# Shaping a nanobody against a Colwellia STAS/SEC14 protein

The target is a STAS/SEC14 domain-containing protein from *Colwellia*.

Target sequence: MTIEHGDNTIILKENIIHITLKGSFNEYGAEEVSQKTSAIIKSLNQSKFLIFVDLSNLDGATPDAFNISNKFNEWLNGQNMVAKAIVITSQVIKSIDQQWVPSKAVQNIEYFDNEDDALVWLNKQI

Starting nanobody, numbered sequentially along the chain: EVQLLESGGGEVQPGGSLRLSCAASGFALSDYRASWYRQAPGKQREWVSTILPDGIIAYAESVKGRFTISRDNAKNTLYLQMSSLRAEDTAVYYCAAGRPTTGGRRGTVALIPDYWGQGTLVTVKP

Here is the predicted structure of the unmutated complex.
């Protein structure tokens, strides 16, 4: 059986990539998220895009999963992302993510406690 | 007219140091997301480092601890101090500037910067 942990849903709706992560992630789960998301971004042929991330049901991740997330975000810093909105309700997970994924620090990111506010903000970034 | 002009590239031995400079004109660099990118022959352009108007800095993992980004607001100049250089650092280095996302202007808030210099070549000898 797979040792992948965590559930992901990653879909493109118009120019917004919607990412939902649930449960606890190991490095294999983080790699799958990165691969699926980068494939969608590459399919956009350098068109501008937005990312919406729902982390409200994320329970945590291993250090290796955070390191993979950081490498993905380094790559993302060279892509045509306009903005990223993150729904997150755990301040502990938010703090750990910021510490272990420092490549996000220079992105156009805003944090929200609900989806509606996140999507309103994202649509204003266009 | 907006301009970014890089200088300081050249040939260097492994383990050596170089300081790249990027003089900006036509805008205040301190109001912009200021970045270094690099492109090795045959490779995709990659993000190296960014400094934000508020002074937040991030680095790609491959250069962390060896490169230092800084900004001199009085001289309107961005710097990249490079040390412990390796063969894989050989690339054309680009200075770039993009506006922060909260400016209220339409469109170009992507991580890919609005303004680019012409680049300066750094060659680390084998």
């Amino acid at each position: 059986m797979t040792i992948e942990h965590g559930d992901n849903t990653i879909i493109l709706k118009e120019n917004i990539i919607h990412i939902t992560l649930k449960g606890s992630f190991n490095e294999y789960g983080a790699e799958e998220v990165s691969q699926k998301t980068s494939a969608i971004i590459k399919s956009l042929n350098q068109s501008k895009f937005l990312i919406f991330v729902d982390l409200s049901n994320l329970d945590g991740a291993t250090p290796d999963a955070f390191n993979i997330s950081n490498k993905f975000n380094e790559w993302l810093n060279g892509q045509n992302m306009v903005a990223k909105a993150i729904v997150i309700t755990s301040q502990v997970i938010k703090s750990i993510d910021q510490q272990w994924v420092p490549s996000k620090a220079v992105q156009n990111i805003e944090y929200f406690d609900n989806e509606d506010d996140a999507l309103v903000w994202l649509n204003k970034q266009i | 007219e907006v301009q970014l002009l890089e200088s300081g590239g050249g040939e260097v031995q492994p383990g050596g140091s170089l300081r790249l400079s990027c003089a900006a004109s036509g805008f205040a660099l301190s109001d912009y997301r200021a970045s270094w990118y690099r492109q090795a022959p045959g490779k995709q352009r990659e993000w190296v480092s960014t400094i934000l108007p508020d002074g937040i800095i991030a680095y790609a993992e491959s250069v962390k601890g060896r490169f230092t980004i800084s900004r001199d607001n009085a001289k309107n100049t961005l710097y990249l101090q490079m040390s412990s250089l390796r063969a894989e650092d050989t690339a054309v280095y680009y200075c770039a500037a993009g506006r922060p996302t909260t400016g209220g202007r339409r469109g170009t808030v992507a991580l890919i910067p609005d303004y680019w210099g012409q680049g300066t070549l750094v060659t680390v000898k084998p």

All structures and binding effects here are computed estimates that only experiments could confirm.

## Trial 1: Val109Leu

In the binder's CDR3 loop, Val109 only grazes target Met81, Val82 and Gln125. Is the nanobody predicted to bind better with Val109Leu?

Result: No, about the same. The backbone of Leu109 hydrogen-bonds to target Asn108, but binder Thr101 stops packing against that residue, so gain and loss may cancel. The starting design remains the current lead.

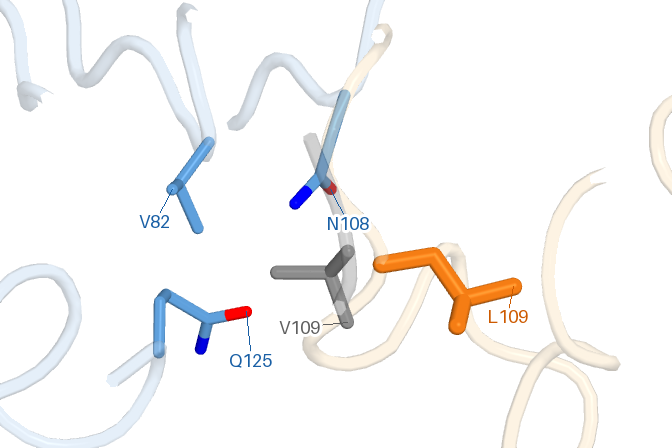
Val109Leu beside target Val82, Asn108 and Gln125, with the old side chain gray, the new one orange and target residues blue. Dashes in these pictures mark polar contacts in a single prediction; a bond that most other predictions lack is treated as absent in the text.

## Trial 2: Ile56Pro

Ile56, in CDR2, rests against target Ala105. Can Ile56Pro be expected to help engage the target?

Result: No, it is strongly detrimental in the prediction, and no reliable binding pose emerges. Proline may both remove the packing and distort the loop's backbone.

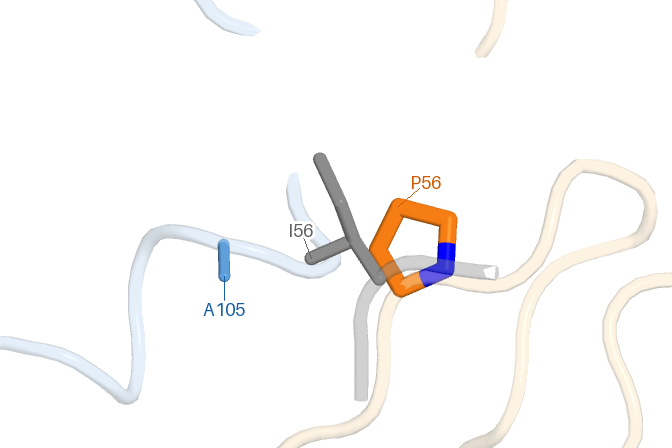
Ile56Pro beside target Ala105.

## Trial 3: Arg33Ala, Thr101Pro and Ile112Ala

Arg33, in CDR1, hydrogen-bonds to the backbone of target Val106. In CDR3, Thr101 hydrogen-bonds to and packs against target Asn108, while Ile112 lies against target Gln79 and Asn80. With Arg33Ala, Thr101Pro and Ile112Ala, does predicted binding match, exceed or fall short of the current lead's?

Result: It falls far short, with no convincing complex. Three contacting side chains change together, so this trial cannot apportion the loss.

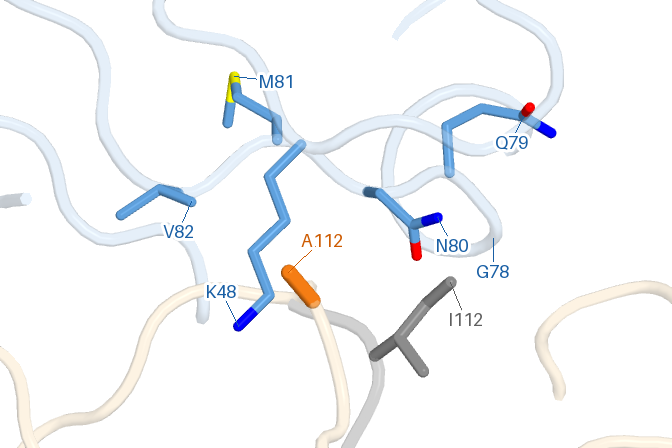
Ile112Ala with target Lys48 and Gly78 through Val82.

## Trial 4: Arg33Gly

Arg33Gly removes only the side chain that reaches the backbone of target Val106. Does modelled binding improve?

Result: No, it is far worse, and the nanobody cannot be placed reliably. The lost hydrogen bond is a likely cause, though glycine may also loosen CDR1.

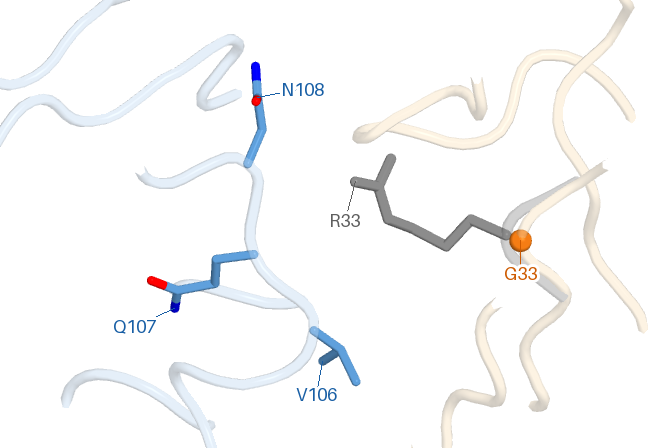
Arg33Gly laid onto the earlier pose, near target Val106, Gln107 and Asn108.

## Trial 5: Leu111Trp

Leu111, in CDR3, touches target Asn77 and Gln107 and shares a backbone-to-backbone hydrogen bond with target Met81. Can Leu111Trp be regarded as beneficial?

Result: No, it is predicted to be inconsequential. The pose shifts, with Trp111 lying against target Val106, Gln107 and Asn108, and binder Ala60 meeting target Glu74. These gains may just offset the loss of the Met81 bond and of binder Thr101's packing against Asn108.

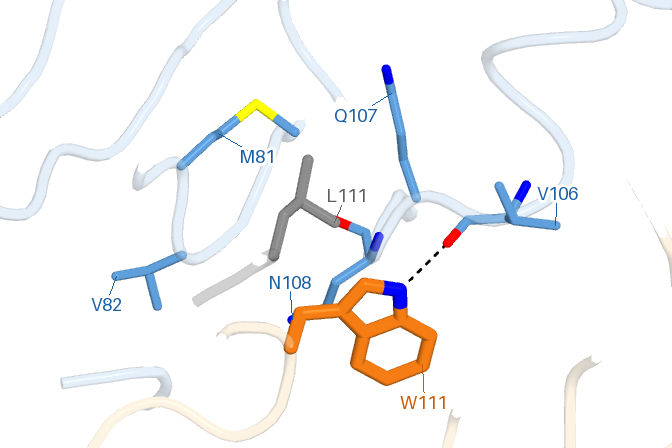
Leu111Trp near target Met81, Val82 and Val106 through Asn108, with the old binder laid onto the new pose.

## Trial 6: Ala110Val

Ala110, in CDR3, sits against target Asn80. Does the Ala110Val variant retain, exceed or fall short of the current lead's computed binding?

Result: It falls far short and yields no dependable pose. There may be too little room for a branched side chain, although no contacts are available to confirm this.

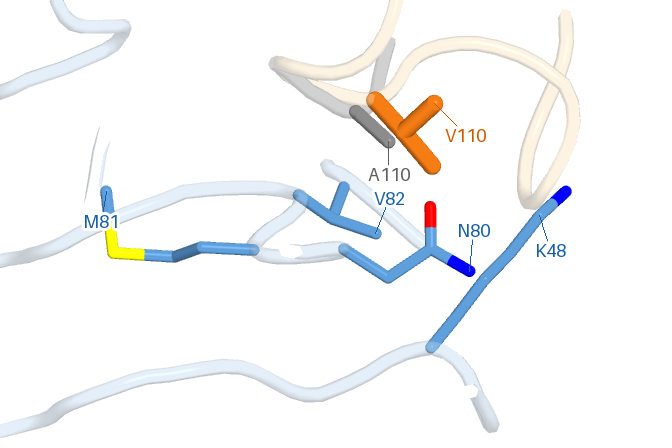
Ala110Val with target Lys48, Asn80, Met81 and Val82.

## Trial 7: Tyr59Asn, Leu111Tyr and Ile112Leu

Tyr59, in CDR2, has no lasting target contact. Binder Leu111 engages target Asn77, Met81 and Gln107, and binder Ile112 meets target Gln79 and Asn80. Is binding predicted to improve with Tyr59Asn, Leu111Tyr and Ile112Leu?

Result: No, it is worse. Asn59 still lacks a steady contact, while Leu112 keeps the old packing and adds a backbone hydrogen bond to target Asn80. Tyr111 leans on target Asn80 and Met81 without the backbone bond to Met81. Tryptophan loses that bond at no net cost, so the contacts do not clearly explain this decline.

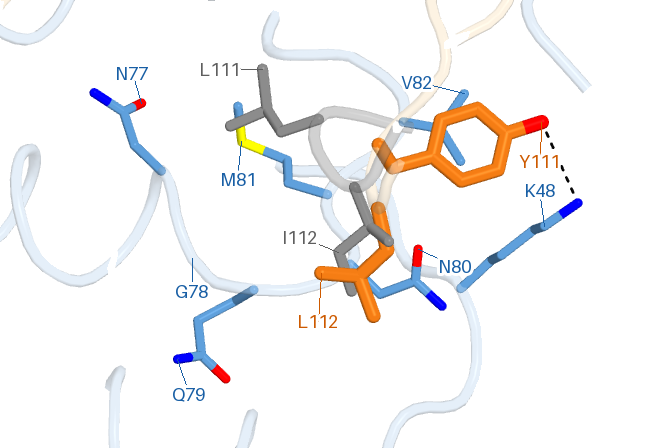
Leu111Tyr and Ile112Leu with target Lys48 and Asn77 through Val82.

## Trial 8: Arg33Ala

Arg33Ala, now alone, leaves a methyl group in place of the side chain bonded to target Val106's backbone. Can it be expected to benefit engagement?

Result: No, it is highly detrimental to predicted binding, leaving no trustworthy pose. Since alanine fares like glycine, the missing arginine is a likelier explanation than extra flexibility. This mutation could also suffice to explain trial 3.

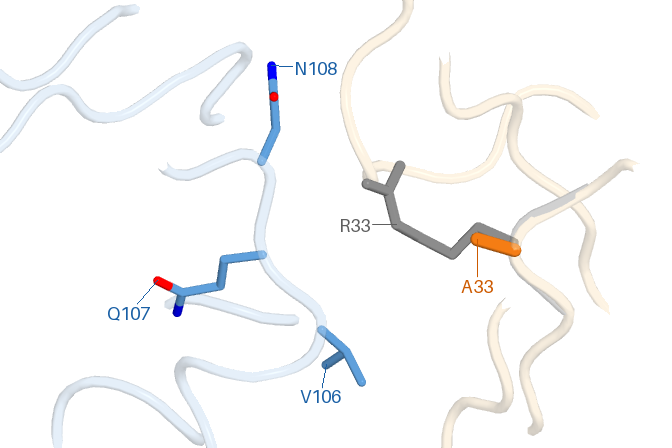
Arg33Ala laid onto the earlier pose, near target Val106, Gln107 and Asn108.

## Trial 9: Arg33Asp, Ala58Val and Val109Gly

Binder Arg33 and CDR2's Ala58 both contact target Val106, while binder Val109 brushes target Met81, Val82 and Gln125. With Arg33Asp, Ala58Val and Val109Gly, does modelled binding hold, rise or fall?

Result: It falls steeply, and the placement is uncertain. Aspartate is short and, when charged, cannot donate arginine's hydrogen bond. That fits the other losses at position 33, but the accompanying mutations may contribute.

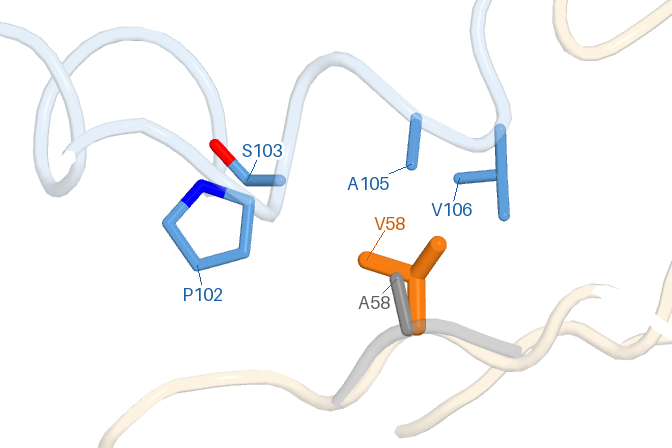
Ala58Val laid onto the earlier pose, near target Pro102, Ser103, Ala105 and Val106.

## Trial 10: Ile56Leu, Tyr59Asn and Ile112Tyr

Binder Ile56 touches target Ala105, binder Tyr59 has no steady partner, and binder Ile112 touches target Gln79 and Asn80. Does the nanobody bind better in the prediction with Ile56Leu, Tyr59Asn and Ile112Tyr?

Result: No, far worse, without a credible pose. A reshaped CDR2 or a bulky ring at 112 could be responsible, but neither is isolated.

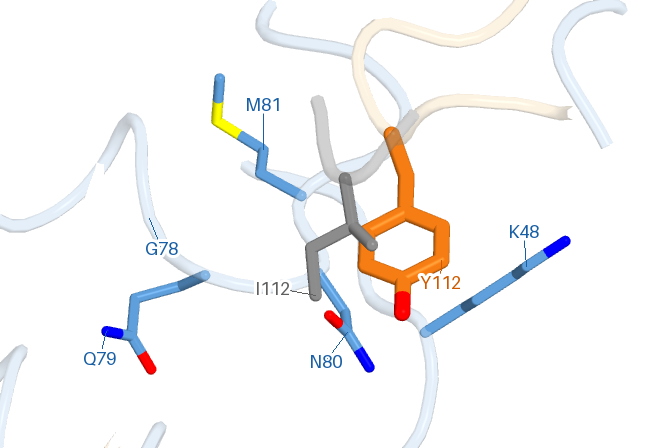
Ile112Tyr with target Lys48 and Gly78 through Met81.

## Trial 11: Leu111Thr

Binder Leu111 packs against target Asn77 and Gln107 and pairs with the backbone of target Met81. Can Leu111Thr, which makes it smaller and polar, be counted as beneficial?

Result: No, its computed effect is negligible. Thr111 touches target Met81 and hydrogen-bonds to its backbone, perhaps making up for leucine's lost contacts and for binder Thr101 no longer packing against target Asn108. The starting design is still the current lead.

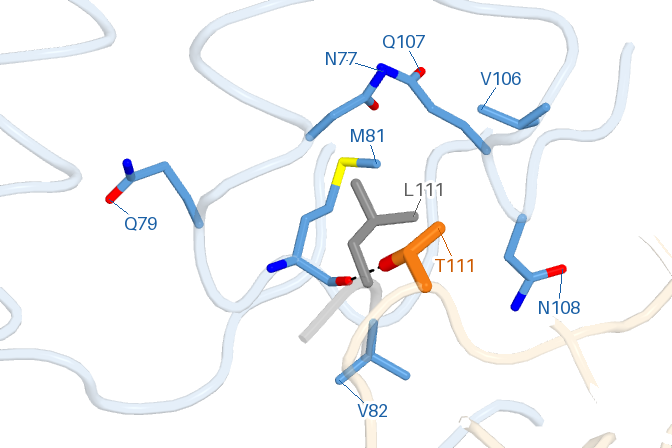
Leu111Thr amid target residues including Asn77, Met81 and Gln107.

## Trial 12: Leu111Asn

Leu111Asn puts an amide of similar size where leucine meets target Asn77, Met81 and Gln107. Does this variant retain, exceed or fall short of the current lead's predicted binding?

Result: It exceeds it and becomes the current lead. Asn111 keeps the packing against target Asn77 and the backbone pairing with Met81, and adds a hydrogen bond to the backbone of target Leu76. Its advantage probably lies in adding a bond while preserving that pairing, which tryptophan, tyrosine and threonine all give up.

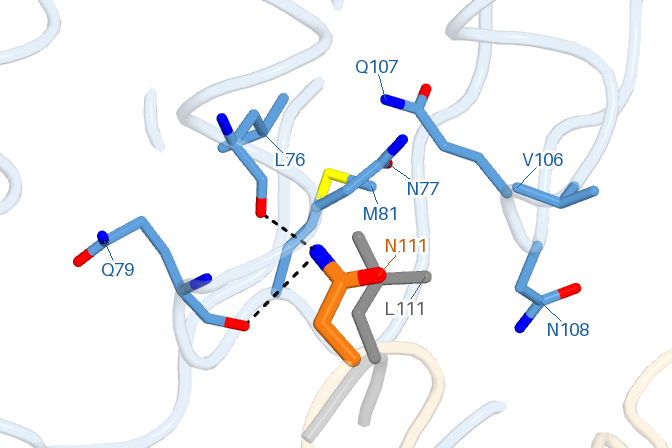
Leu111Asn amid target residues including Leu76, Asn77 and Met81.

## Trial 13: Thr108Arg

Binder Thr108, in CDR3, makes only glancing contact with target Gln125. Is binding expected to be better with Thr108Arg?

Result: Yes, better, and the mutation joins Leu111Asn in the current lead. Arg108 forms a salt bridge with target Glu110 and hydrogen-bonds to target Asn108 and the backbone of target Ile109. Its reach and positive charge plausibly explain the gain.

The pose also shifts. Binder Asn111 now touches target Val82 and Gln107 and bonds to the backbone of target Asn108, while binder Thr101 and Ala110 lose their packing against Asn108 and Val82, respectively.

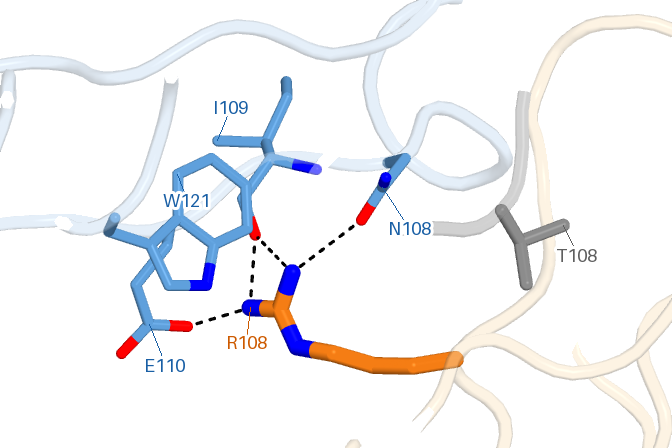
Thr108Arg near target Asn108, Ile109, Glu110 and Trp121, with the old binder laid onto the new pose.

## Trial 14: Val109Gly, Asn111Leu and Ile112Ala

Binder Val109 now skims target Asn108. Binder Asn111 bonds to that residue's backbone and packs against target Met81, Val82, Gln107 and Asn108. Binder Ile112 covers target Lys48, Asn80, Met81 and Val82. Can Val109Gly, Asn111Leu and Ile112Ala together be regarded as beneficial?

Result: No, they are predicted to be detrimental and are not kept. Gly109 grazes target Val82 and Asn108, Leu111 resumes roughly its original contacts, and Ala112 reaches only target Asn80. Binder Arg108 trades its links to target Ile109 and Glu110 for a bond to target Ala105's backbone. Given trial 12, losing the asparagine is a plausible cause, though it is not isolated here.

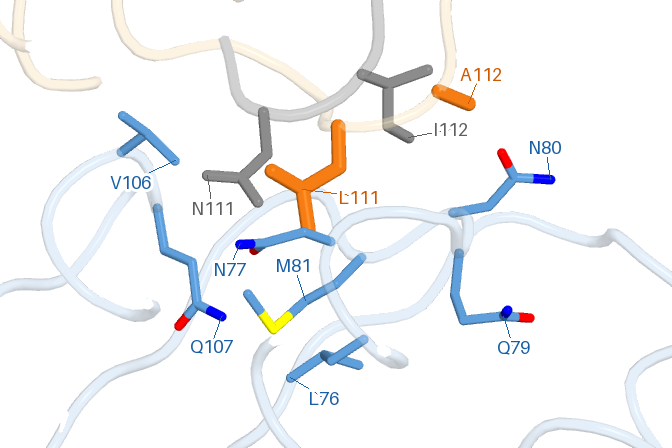
Asn111Leu and Ile112Ala amid target residues including Leu76, Asn77, Asn80 and Met81.

## Trial 15: Gly104Ser, Val109Ala and Ile112Ala

In CDR3, Gly104 has no consistent target contact, Val109 skims target Asn108, and Ile112 covers target Lys48 and Asn80 through Val82. With Gly104Ser, Val109Ala and Ile112Ala, does computed binding match, exceed or fall short of the current lead's?

Result: It exceeds it, and all three are carried forward. Ser104 brushes target Asn108 and Gln125, Ala109 brushes target Val82 and Asn108, and Ala112 rests on target Asn80.

Elsewhere, binder Thr101 gains hydrogen bonds to target Asn108 and Gln125, and binder Arg105 settles against target Glu110. Binder Arg108 releases target Ile109 and Glu110, and binder Asn111 leaves target Val82. The benefit may come from a rearranged loop, and no single mutation can take the credit.

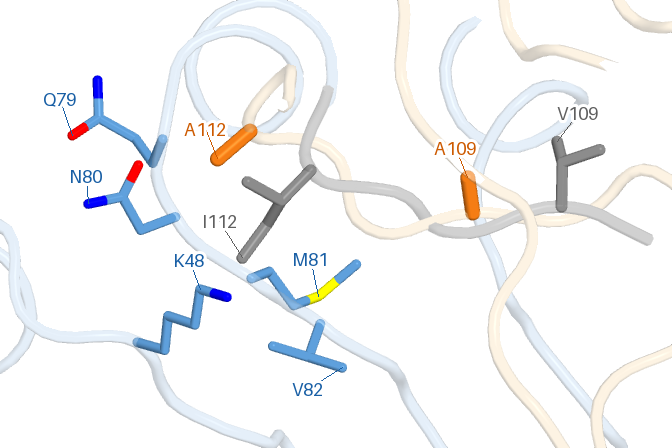
Ile112Ala and Val109Ala with target Lys48 and Gln79 through Val82.

## The final design

The best design overall carries Gly104Ser, Thr108Arg, Val109Ala, Leu111Asn and Ile112Ala. It is predicted to bind far better than the start, and its interface is modelled with confidence.

Final sequence: EVQLLESGGGEVQPGGSLRLSCAASGFALSDYRASWYRQAPGKQREWVSTILPDGIIAYAESVKGRFTISRDNAKNTLYLQMSSLRAEDTAVYYCAAGRPTTGSRRGRAANAPDYWGQGTLVTVKP

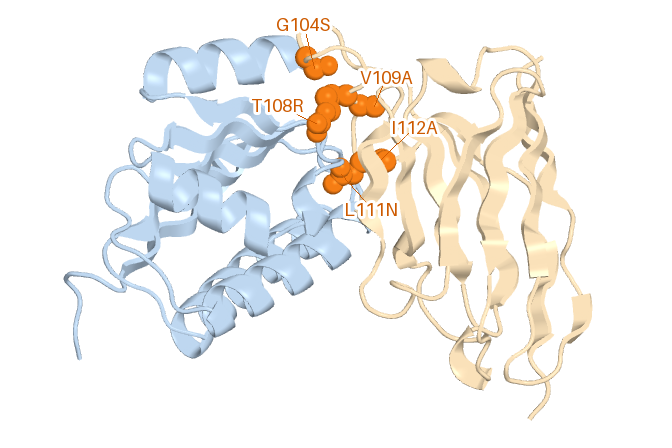
The final complex, with the target pale blue, the binder pale orange and side chains that differ from the start as orange spheres.

## What this target wants from a binder

The predictions favor hydrogen bonds to the target's exposed backbone. Binder Arg33 reaches target Val106, framework Tyr37 reaches target Asn77, and binder Asn111 reaches target Leu76 while pairing with Met81. Around these, binder Thr50, Leu52, Ile56 and Ala58 cover target Ala105 and Val106, and framework Trp47, Ala60 and Glu61 meet target Glu74, though most of these supporting positions are untested.

In CDR3, the predictions favor long, positive side chains and polar partners. In the final model, binder Arg105 holds the salt bridge to target Glu110, binder Arg108 bonds to the backbones of target Ala105 and Gln107, and binder Thr101 bonds to target Asn108 and Gln125. Alanine suits binder position 110 and, in the final combination, 109 and 112.

The predictions argue against replacing Arg33, putting proline at binder position 56 or enlarging Ala110 to valine. Aromatic bulk shows no predicted benefit either: tryptophan at 111 is neutral, and tyrosine at 111 or 112 appears only in combinations that fare worse.